# Fitting a minibinder to a DUF427 protein

The surface this binder covers, on a DUF427 domain-containing protein from Alphaproteobacteria, is a patchwork of loops and strands. The loops present tyrosine, tryptophan and proline rings, with charged and polar side chains around them. An 89-residue minibinder lies across this patch with four strands and a loop.

Target sequence: MSSHITITPIEGPVSIAAGKISLGESRNALEMREGGYPPVVYVPRGDIAMGKLKRTTRATTCPWKGQASYYSITTPDGVLDNAVWSYEEPKADVAQIAGHLAFYTDRVTVTRG

Starting binder sequence: GPMTNLDILKADGFESVDGDANILQRVVEIKDKDGDVKYEVFFRVLLDKDGKPAVIEIFIVDEDDDITKYTLEPTQDSLNFVLYLVRLQ

Co-folded model of the target and the binder:
């Protein structure tokens, strides 16, 4: 069923930034590929400056992955609303992304290498 | 001027998911006569940079959480059909 979803470790460092504000770096990021969709980078929350994030009430559901919760990013220039999501209790086939965050790349820069 | 596909999808209750403003999902519940949810139908659309459909999928989740997946040809006609189905609900 979820054979269309693959999760692989990303080799090397991944850096996360909102404008000039660094949110963190990780050497333990994962890449999720879901057929037809752009790849998504998932970063362990332990590698992210969680104090700059605020959980919101937004939630969405994917039947393959489970329920996603959302976070906003506080920056000196304002709040980036719901720019971060996480599958806090992911379904078994994607259990590897538990405790990981992913980012809306129109507002958050995710840099590999 | 005319509404974009993104504007139309948002107006019909689609929400952004999975980190892209162009990945949109609408969930519709199909209920039995007692008002209990019998099926959940997930309509999922990826729009490309030009606002044209690139992926159109329908997932039907039954009471046992078994998922049936339909992948539609990613054309405007298929998107219009999805919008028609959503509006009937």
């Amino acid at each position: 069923m979820s054979s269309h979803i693959t999760i692989t470790p990303i080799e090397g460092p991944v850096s996360i930034a909102a404008g000039k504000i660094s949110l963190g770096e990780s050497r333990n990021a994962l890449e999720m590929r879901e057929g037809g969709y752009p790849p998504v980078v998932y970063v362990p929350r332990g590698d992210i400056a969680m104090g700059k994030l605020k959980r919101t009430t937004r939630a969405t559901t994917c039947p393959w992955k489970g329920q996603a919760s959302y976070y906003s990013i506080t920056t000196p220039d304002g709040v980036l609303d719901n720019a971060v999501w996480s599958y806090e209790e992911p379904k078994a086939d994607v259990a590897q992304i538990a405790g990981h965050l992913a980012f809306y790349t129109d507002r958050v820069t995710v840099t590999r290498g | 001027g005319p509404m974009t596909n993104l504007d139309i999808l948002k107006a019909d209750g689609f929400e952004s998911v999975d980190g892209d403003a162009n990945i949109l999902q609408r969930v519709v519940e199909i209920k039995d006569k007692d008002g209990d949810v019998k099926y959940e139908v997930f309509f999922r659309v990826l729009l490309d940079k030009d606002g044209k459909p690139a992926v159109i999928e329908i997932f039907i989740v039954d009471e046992d959480d078994d998922i049936t997946k339909y992948t539609l040809e990613p054309t405007q006609d298929s998107l219009n059909f999805v919008l028609y189905l959503v509006r009937l609900q």

All structures and outcomes here come from computation, so they are plausible predictions that no experiment has checked. Each round alters the parent, meaning the best design so far, and changes always refer to binder residues.

## Round 1: F59Y

F59Y, in the third strand, is predicted to strengthen binding. Like the phenylalanine before it, the tyrosine rests against the target's Pro63 and Trp64, so the hydroxyl is added without sacrificing ring packing. Nearby, binder Val61 now reaches Pro63, and binder Arg44 trades a salt bridge with target Glu34 for a hydrogen bond to target Tyr37. This design becomes the parent.

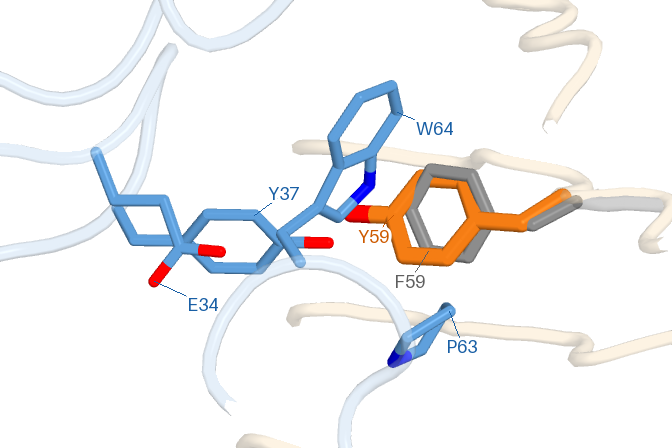
F59Y beside target Glu34, Tyr37, Pro63 and Trp64, with the old side chain in gray, the new one in orange and target residues in blue. These views use one predicted model apiece and draw its polar contacts as dashes; the text counts only contacts that most of the models share.

## Round 2: E15V and D18S

Together, the loop changes E15V and D18S weaken predicted binding. Binder Glu15 loses its salt bridge to target Arg58, and binder Asp18 its bridge to target Lys65. The serine keeps a hydrogen bond to target Tyr87 and meets Trp85, but that apparently cannot replace two charge pairs.

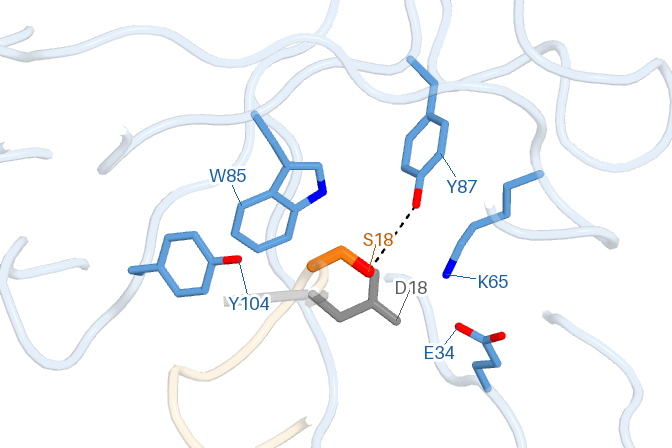
D18S among target Glu34, Lys65, Trp85 and Tyr87.

## Round 3: D20K

D20K is predicted to weaken binding. The loop aspartate only grazes the target's Pro38 and Tyr104, whereas lysine lies against Pro38 and hydrogen-bonds to target Thr105. These added contacts do not explain the setback.

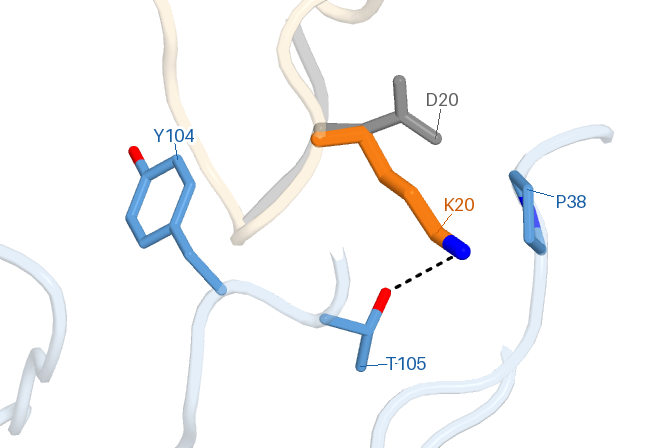
D20K near target Pro38, Tyr104 and Thr105.

## Round 4: L46S

With L46S in the second strand, modelled binding weakens sharply. Leucine covers the target's Tyr37 and Pro38, while serine reaches only Tyr37, and binder Arg44 loses its hydrogen bond to that residue. A small polar side chain probably leaves these rings poorly covered.

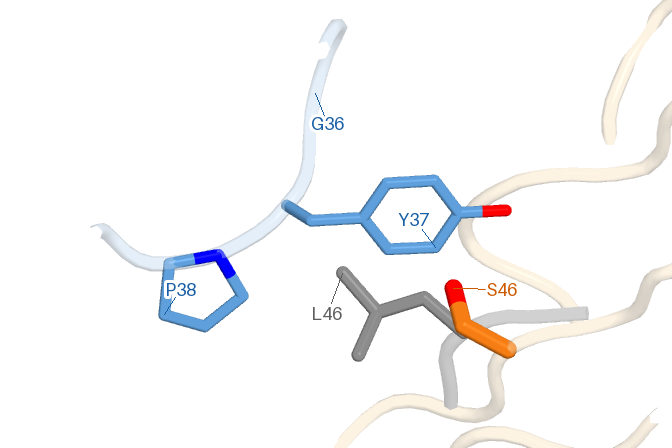
L46S facing target Gly36, Tyr37 and Pro38.

## Round 5: D20F and V61M

Pairing D20F with V61M is expected to weaken binding. The phenylalanine settles against target Pro38, and the third-strand methionine touches target Pro63 as valine did. The contacts offer no clear cause, and neither change can be blamed alone.

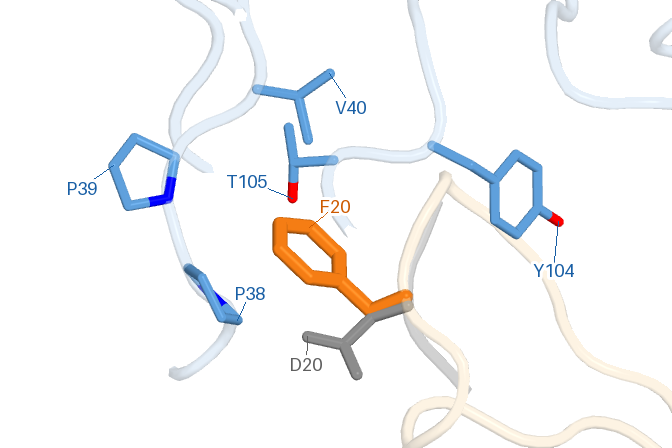
D20F with target Pro38, Val40, Tyr104 and Thr105.

## Round 6: F42L and L46F

F42L and L46F, both in the second strand, are predicted to weaken binding greatly. Binder Phe42 spans target Thr61 and Pro63, but leucine keeps only Pro63. The new Phe46 still meets target Tyr37 and Pro38. Elsewhere, hydrogen bonds to target Tyr104 and Tyr37 disappear and binder Ile67 leaves target Trp64, suggesting that redistributing bulk disturbs the wider fit.

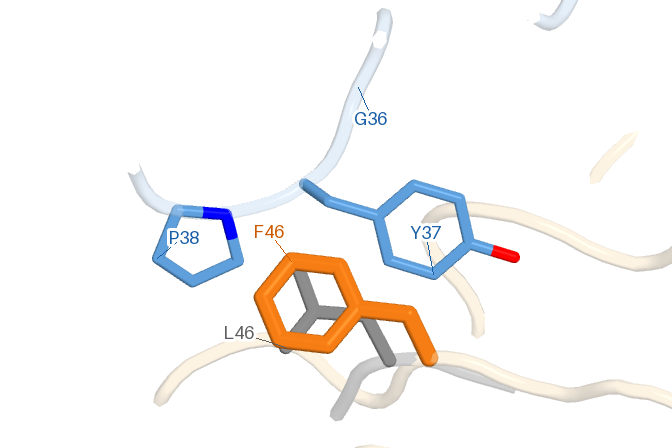
L46F beside target Gly36, Tyr37 and Pro38.

## Round 7: Y59F and I67V

Computed binding is much weaker with Y59F and I67V. The first undoes round 1, again leaving binder Arg44 without its hydrogen bond to target Tyr37. The second shortens a fourth-strand side chain, which keeps target Trp64 but loses Pro63. Both may contribute.

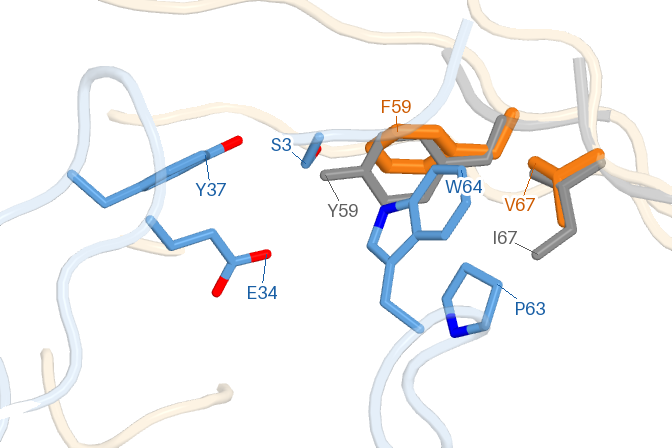
Y59F and I67V with target Glu34, Tyr37, Pro63 and Trp64.

## Round 8: D20E and Y59R

D20E with Y59R is predicted to weaken binding substantially. Binder position 20 stays at the fringe of the interface. The arginine still lies along target Pro63 and Trp64 and adds a salt bridge to Glu34. A flexible, charged chain may suit those rings less than tyrosine does, though the glutamate could also be costly.

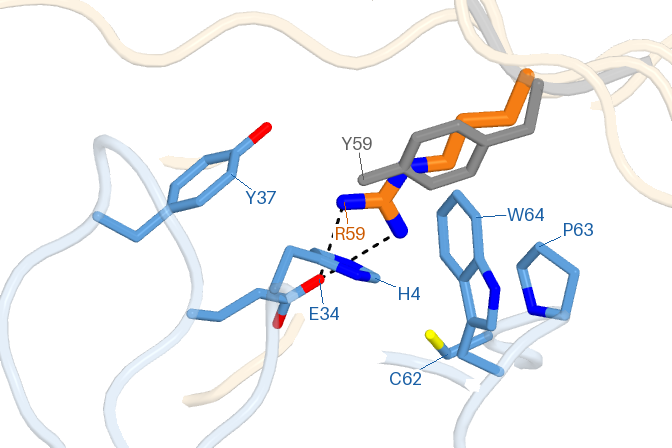
Y59R among target His4, Glu34, Tyr37, Pro63 and Trp64.

## Round 9: F42T

F42T weakens predicted binding. Like leucine at this position, threonine retains target Pro63 and loses Thr61. Binder Arg44 also shifts from its hydrogen bond with target Tyr37 to a bridge with Glu34. The likeliest reading is that phenylalanine's reach across two target residues matters.

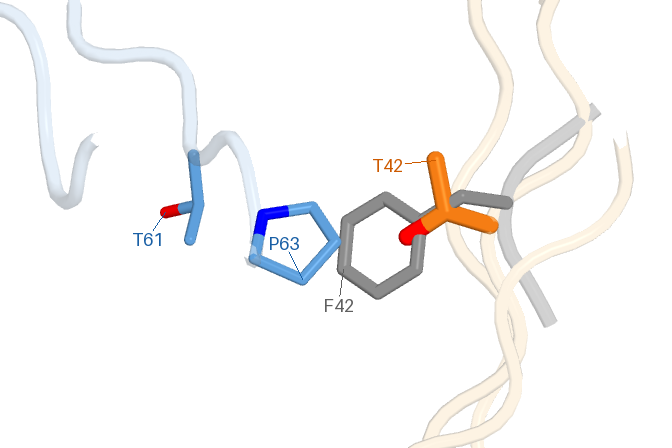
F42T opposite target Thr61 and Pro63.

## Round 10: Y59H and I67F

Combining Y59H and I67F is predicted to weaken binding severely. In the parent, both positions press against target Pro63 and Trp64. The variant cannot be placed reliably on the target, so its contacts are unknown.

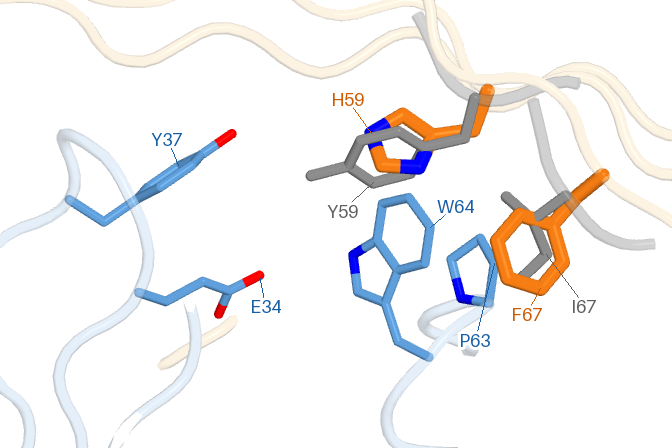
Y59H and I67F with target Glu34, Tyr37, Pro63 and Trp64.

## Round 11: V17L and E57D

V17L and E57D together strengthen predicted binding. In the loop, valine's packing against target Thr60 gives way to leucine's glancing contact with Thr60, Tyr70 and Tyr104. In the third strand, the shorter aspartate keeps both the packing and the hydrogen bond with target Tyr37.

Binder Arg44 regains its bridge to target Glu34 and now leans on Tyr37 instead of hydrogen-bonding to it, while binder Val61 leaves target Pro63. This round cannot separate the two changes, and both pass into the new parent.

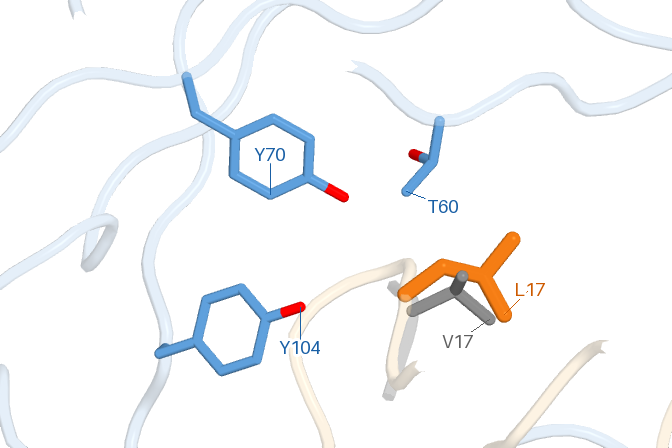
V17L near target Thr60, Tyr70 and Tyr104.

## Round 12: D18G and K69M

D18G plus K69M is expected to weaken binding markedly. Glycine gives up aspartate's salt bridge to target Lys65 and hydrogen bond to Tyr87, and may loosen the loop, although it removes a like charge near target Glu34. The fourth-strand methionine keeps lysine's contact with target Trp64 and adds His4.

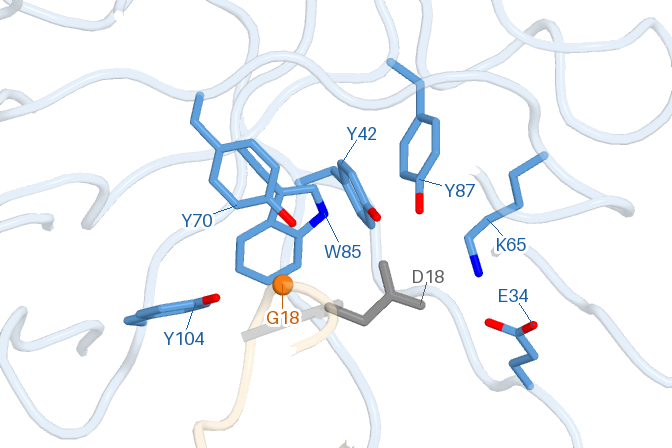
D18G amid target Glu34, Lys65, Tyr70, Trp85, Tyr87 and Tyr104.

## Round 13: D20K

Made on the current parent, D20K is predicted to weaken binding greatly. The lysine merely brushes target Thr105, replacing light contacts with Pro38 and Tyr104. Binder Ser16 loses its hydrogen bond to target Tyr104, and binder Lys69 leaves target Trp64, so the harm may be indirect.

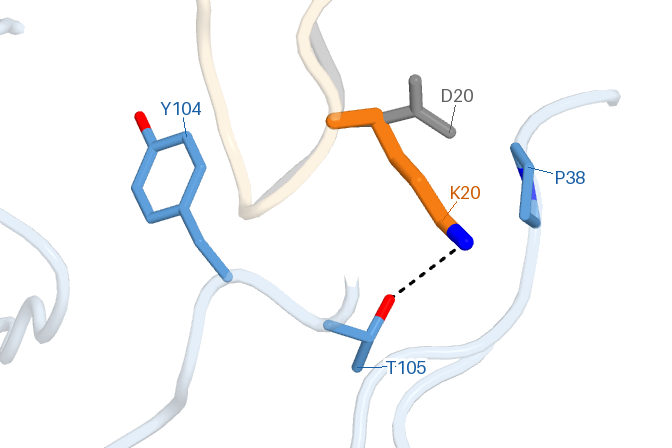
D20K alongside target Pro38, Tyr104 and Thr105.

## Round 14: K69M

On its own, K69M weakens modelled binding. Methionine again adds target His4 to the Trp64 contact, which leaves the result unexplained. The drop is smaller than in round 12, implying that D18G carries a cost of its own.

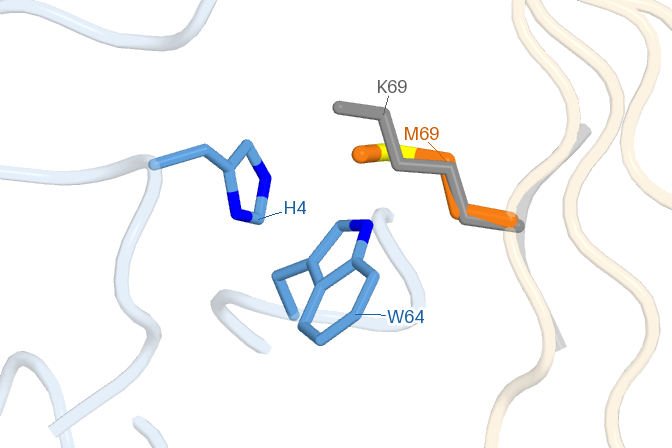
K69M beside target His4 and Trp64.

## Round 15: L17V and R44K

L17V and R44K are predicted to strengthen binding. The restored valine sits against target Thr60 again. In the second strand, lysine preserves arginine's salt bridge to target Glu34 and packing against Tyr37, and adds a backbone hydrogen bond with Tyr37.

Binder Ser16 gains a backbone hydrogen bond with target Tyr104, and binder Val61 and Lys69 pick up target Pro63 and His4 respectively, though binder Asp18 loses its bond to target Tyr87. Either change could be responsible, and both are carried forward.

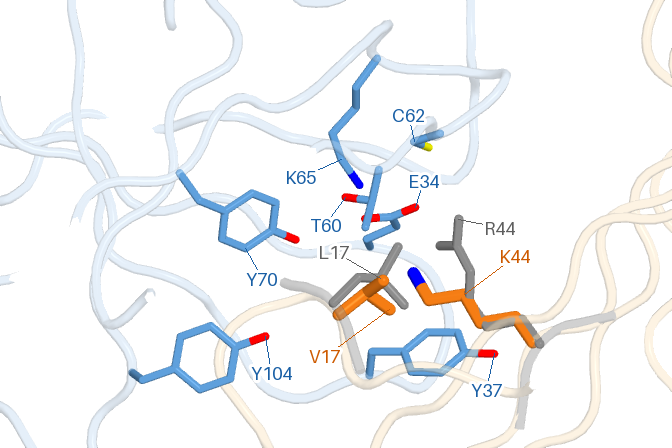
R44K and L17V with target Glu34, Tyr37, Thr60, Lys65 and Tyr104.

## Round 16: D57E

Reverting to glutamate with D57E weakens computed binding. Either acid touches and hydrogen-bonds to target Tyr37, but with the longer one, binder Lys44 loses its backbone bond to Tyr37 and binder Lys69 leaves target His4. Aspartate's shorter reach seems to fit better, which supports a role for E57D in round 11.

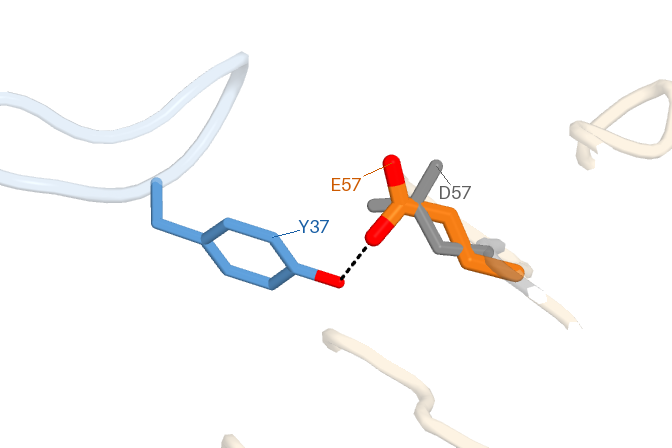
D57E next to target Tyr37.

## Round 17: K33E and K44R

Binding is predicted to weaken with K33E and K44R. Binder position 33, in a loop, makes no lasting target contact in either form. Arginine keeps the bridge to target Glu34 but loses the backbone bond with Tyr37. That points toward lysine at 44, although a longer-range effect of reversing the charge at 33 remains possible.

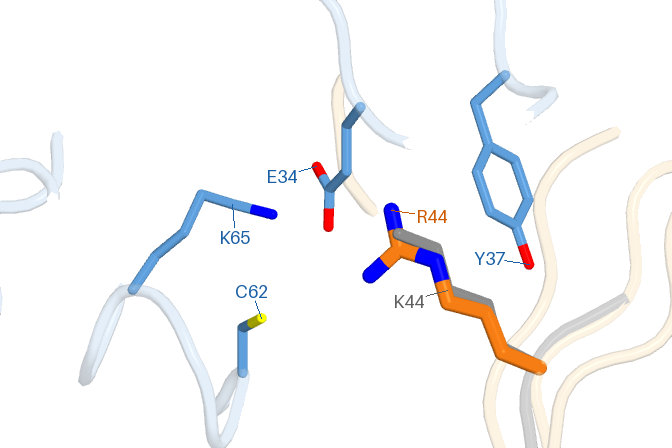
K44R among target Glu34, Tyr37, Cys62 and Lys65.

## Round 18: S16M and I23L

S16M with I23L is predicted to weaken binding steeply. The loop methionine keeps serine's backbone bond with target Arg58 but loses both hydrogen bonds to Tyr104. The first-strand leucine still meets target Tyr37, yet binder Lys44 loses its backbone bond to that residue and binder Asp57 its packing. Either disruption could matter.

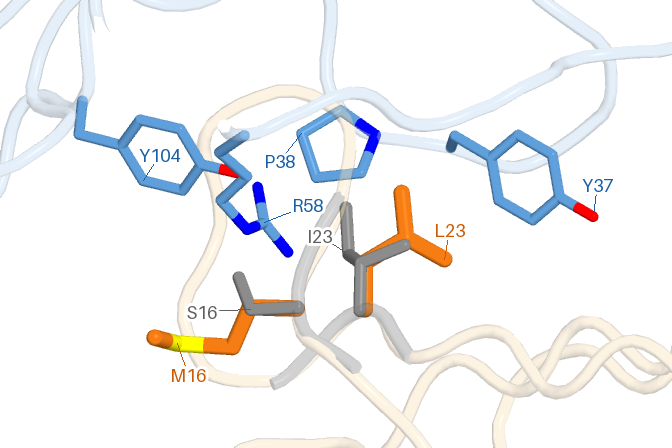
S16M and I23L with target Tyr37, Pro38, Arg58 and Tyr104.

## What this target wants

The best design is the one from round 15. It differs from the start by R44K, E57D and F59Y, and is predicted to bind far more strongly, with a confidently modelled interface.

Final binder sequence: GPMTNLDILKADGFESVDGDANILQRVVEIKDKDGDVKYEVFFKVLLDKDGKPAVIDIYIVDEDDDITKYTLEPTQDSLNFVLYLVRLQ

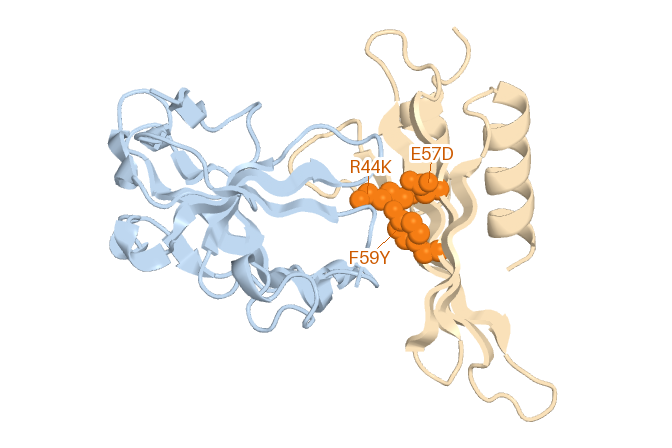
The whole final complex, with the target in pale blue, the binder in pale orange and side chains that differ from the start as orange spheres.

The predictions favor closely fitted cover for two target loops. Around target Pro63 and Trp64, that means aromatic Phe42 and Tyr59 on the binder, supported by Val61, Ile67 and Lys69. Around target Tyr37, it means the binder's hydrophobic Ile23, Leu46 and Val55, a short acid at 57, and probably lysine at 44 to pair with target Glu34.

In the binder's loop, they favor Glu15 opposite target Arg58, Ser16 bonding to target Tyr104, and Val17 against target Thr60. Aspartate is also preferred at 18 and 20, although the final contacts do not show why.

The changes to avoid, by these predictions, are those that shrink the strands' packing residues, remove the loop's acids or replace Tyr59. Extra contacts alone are a poor guide, since several variants gain them and still fare worse.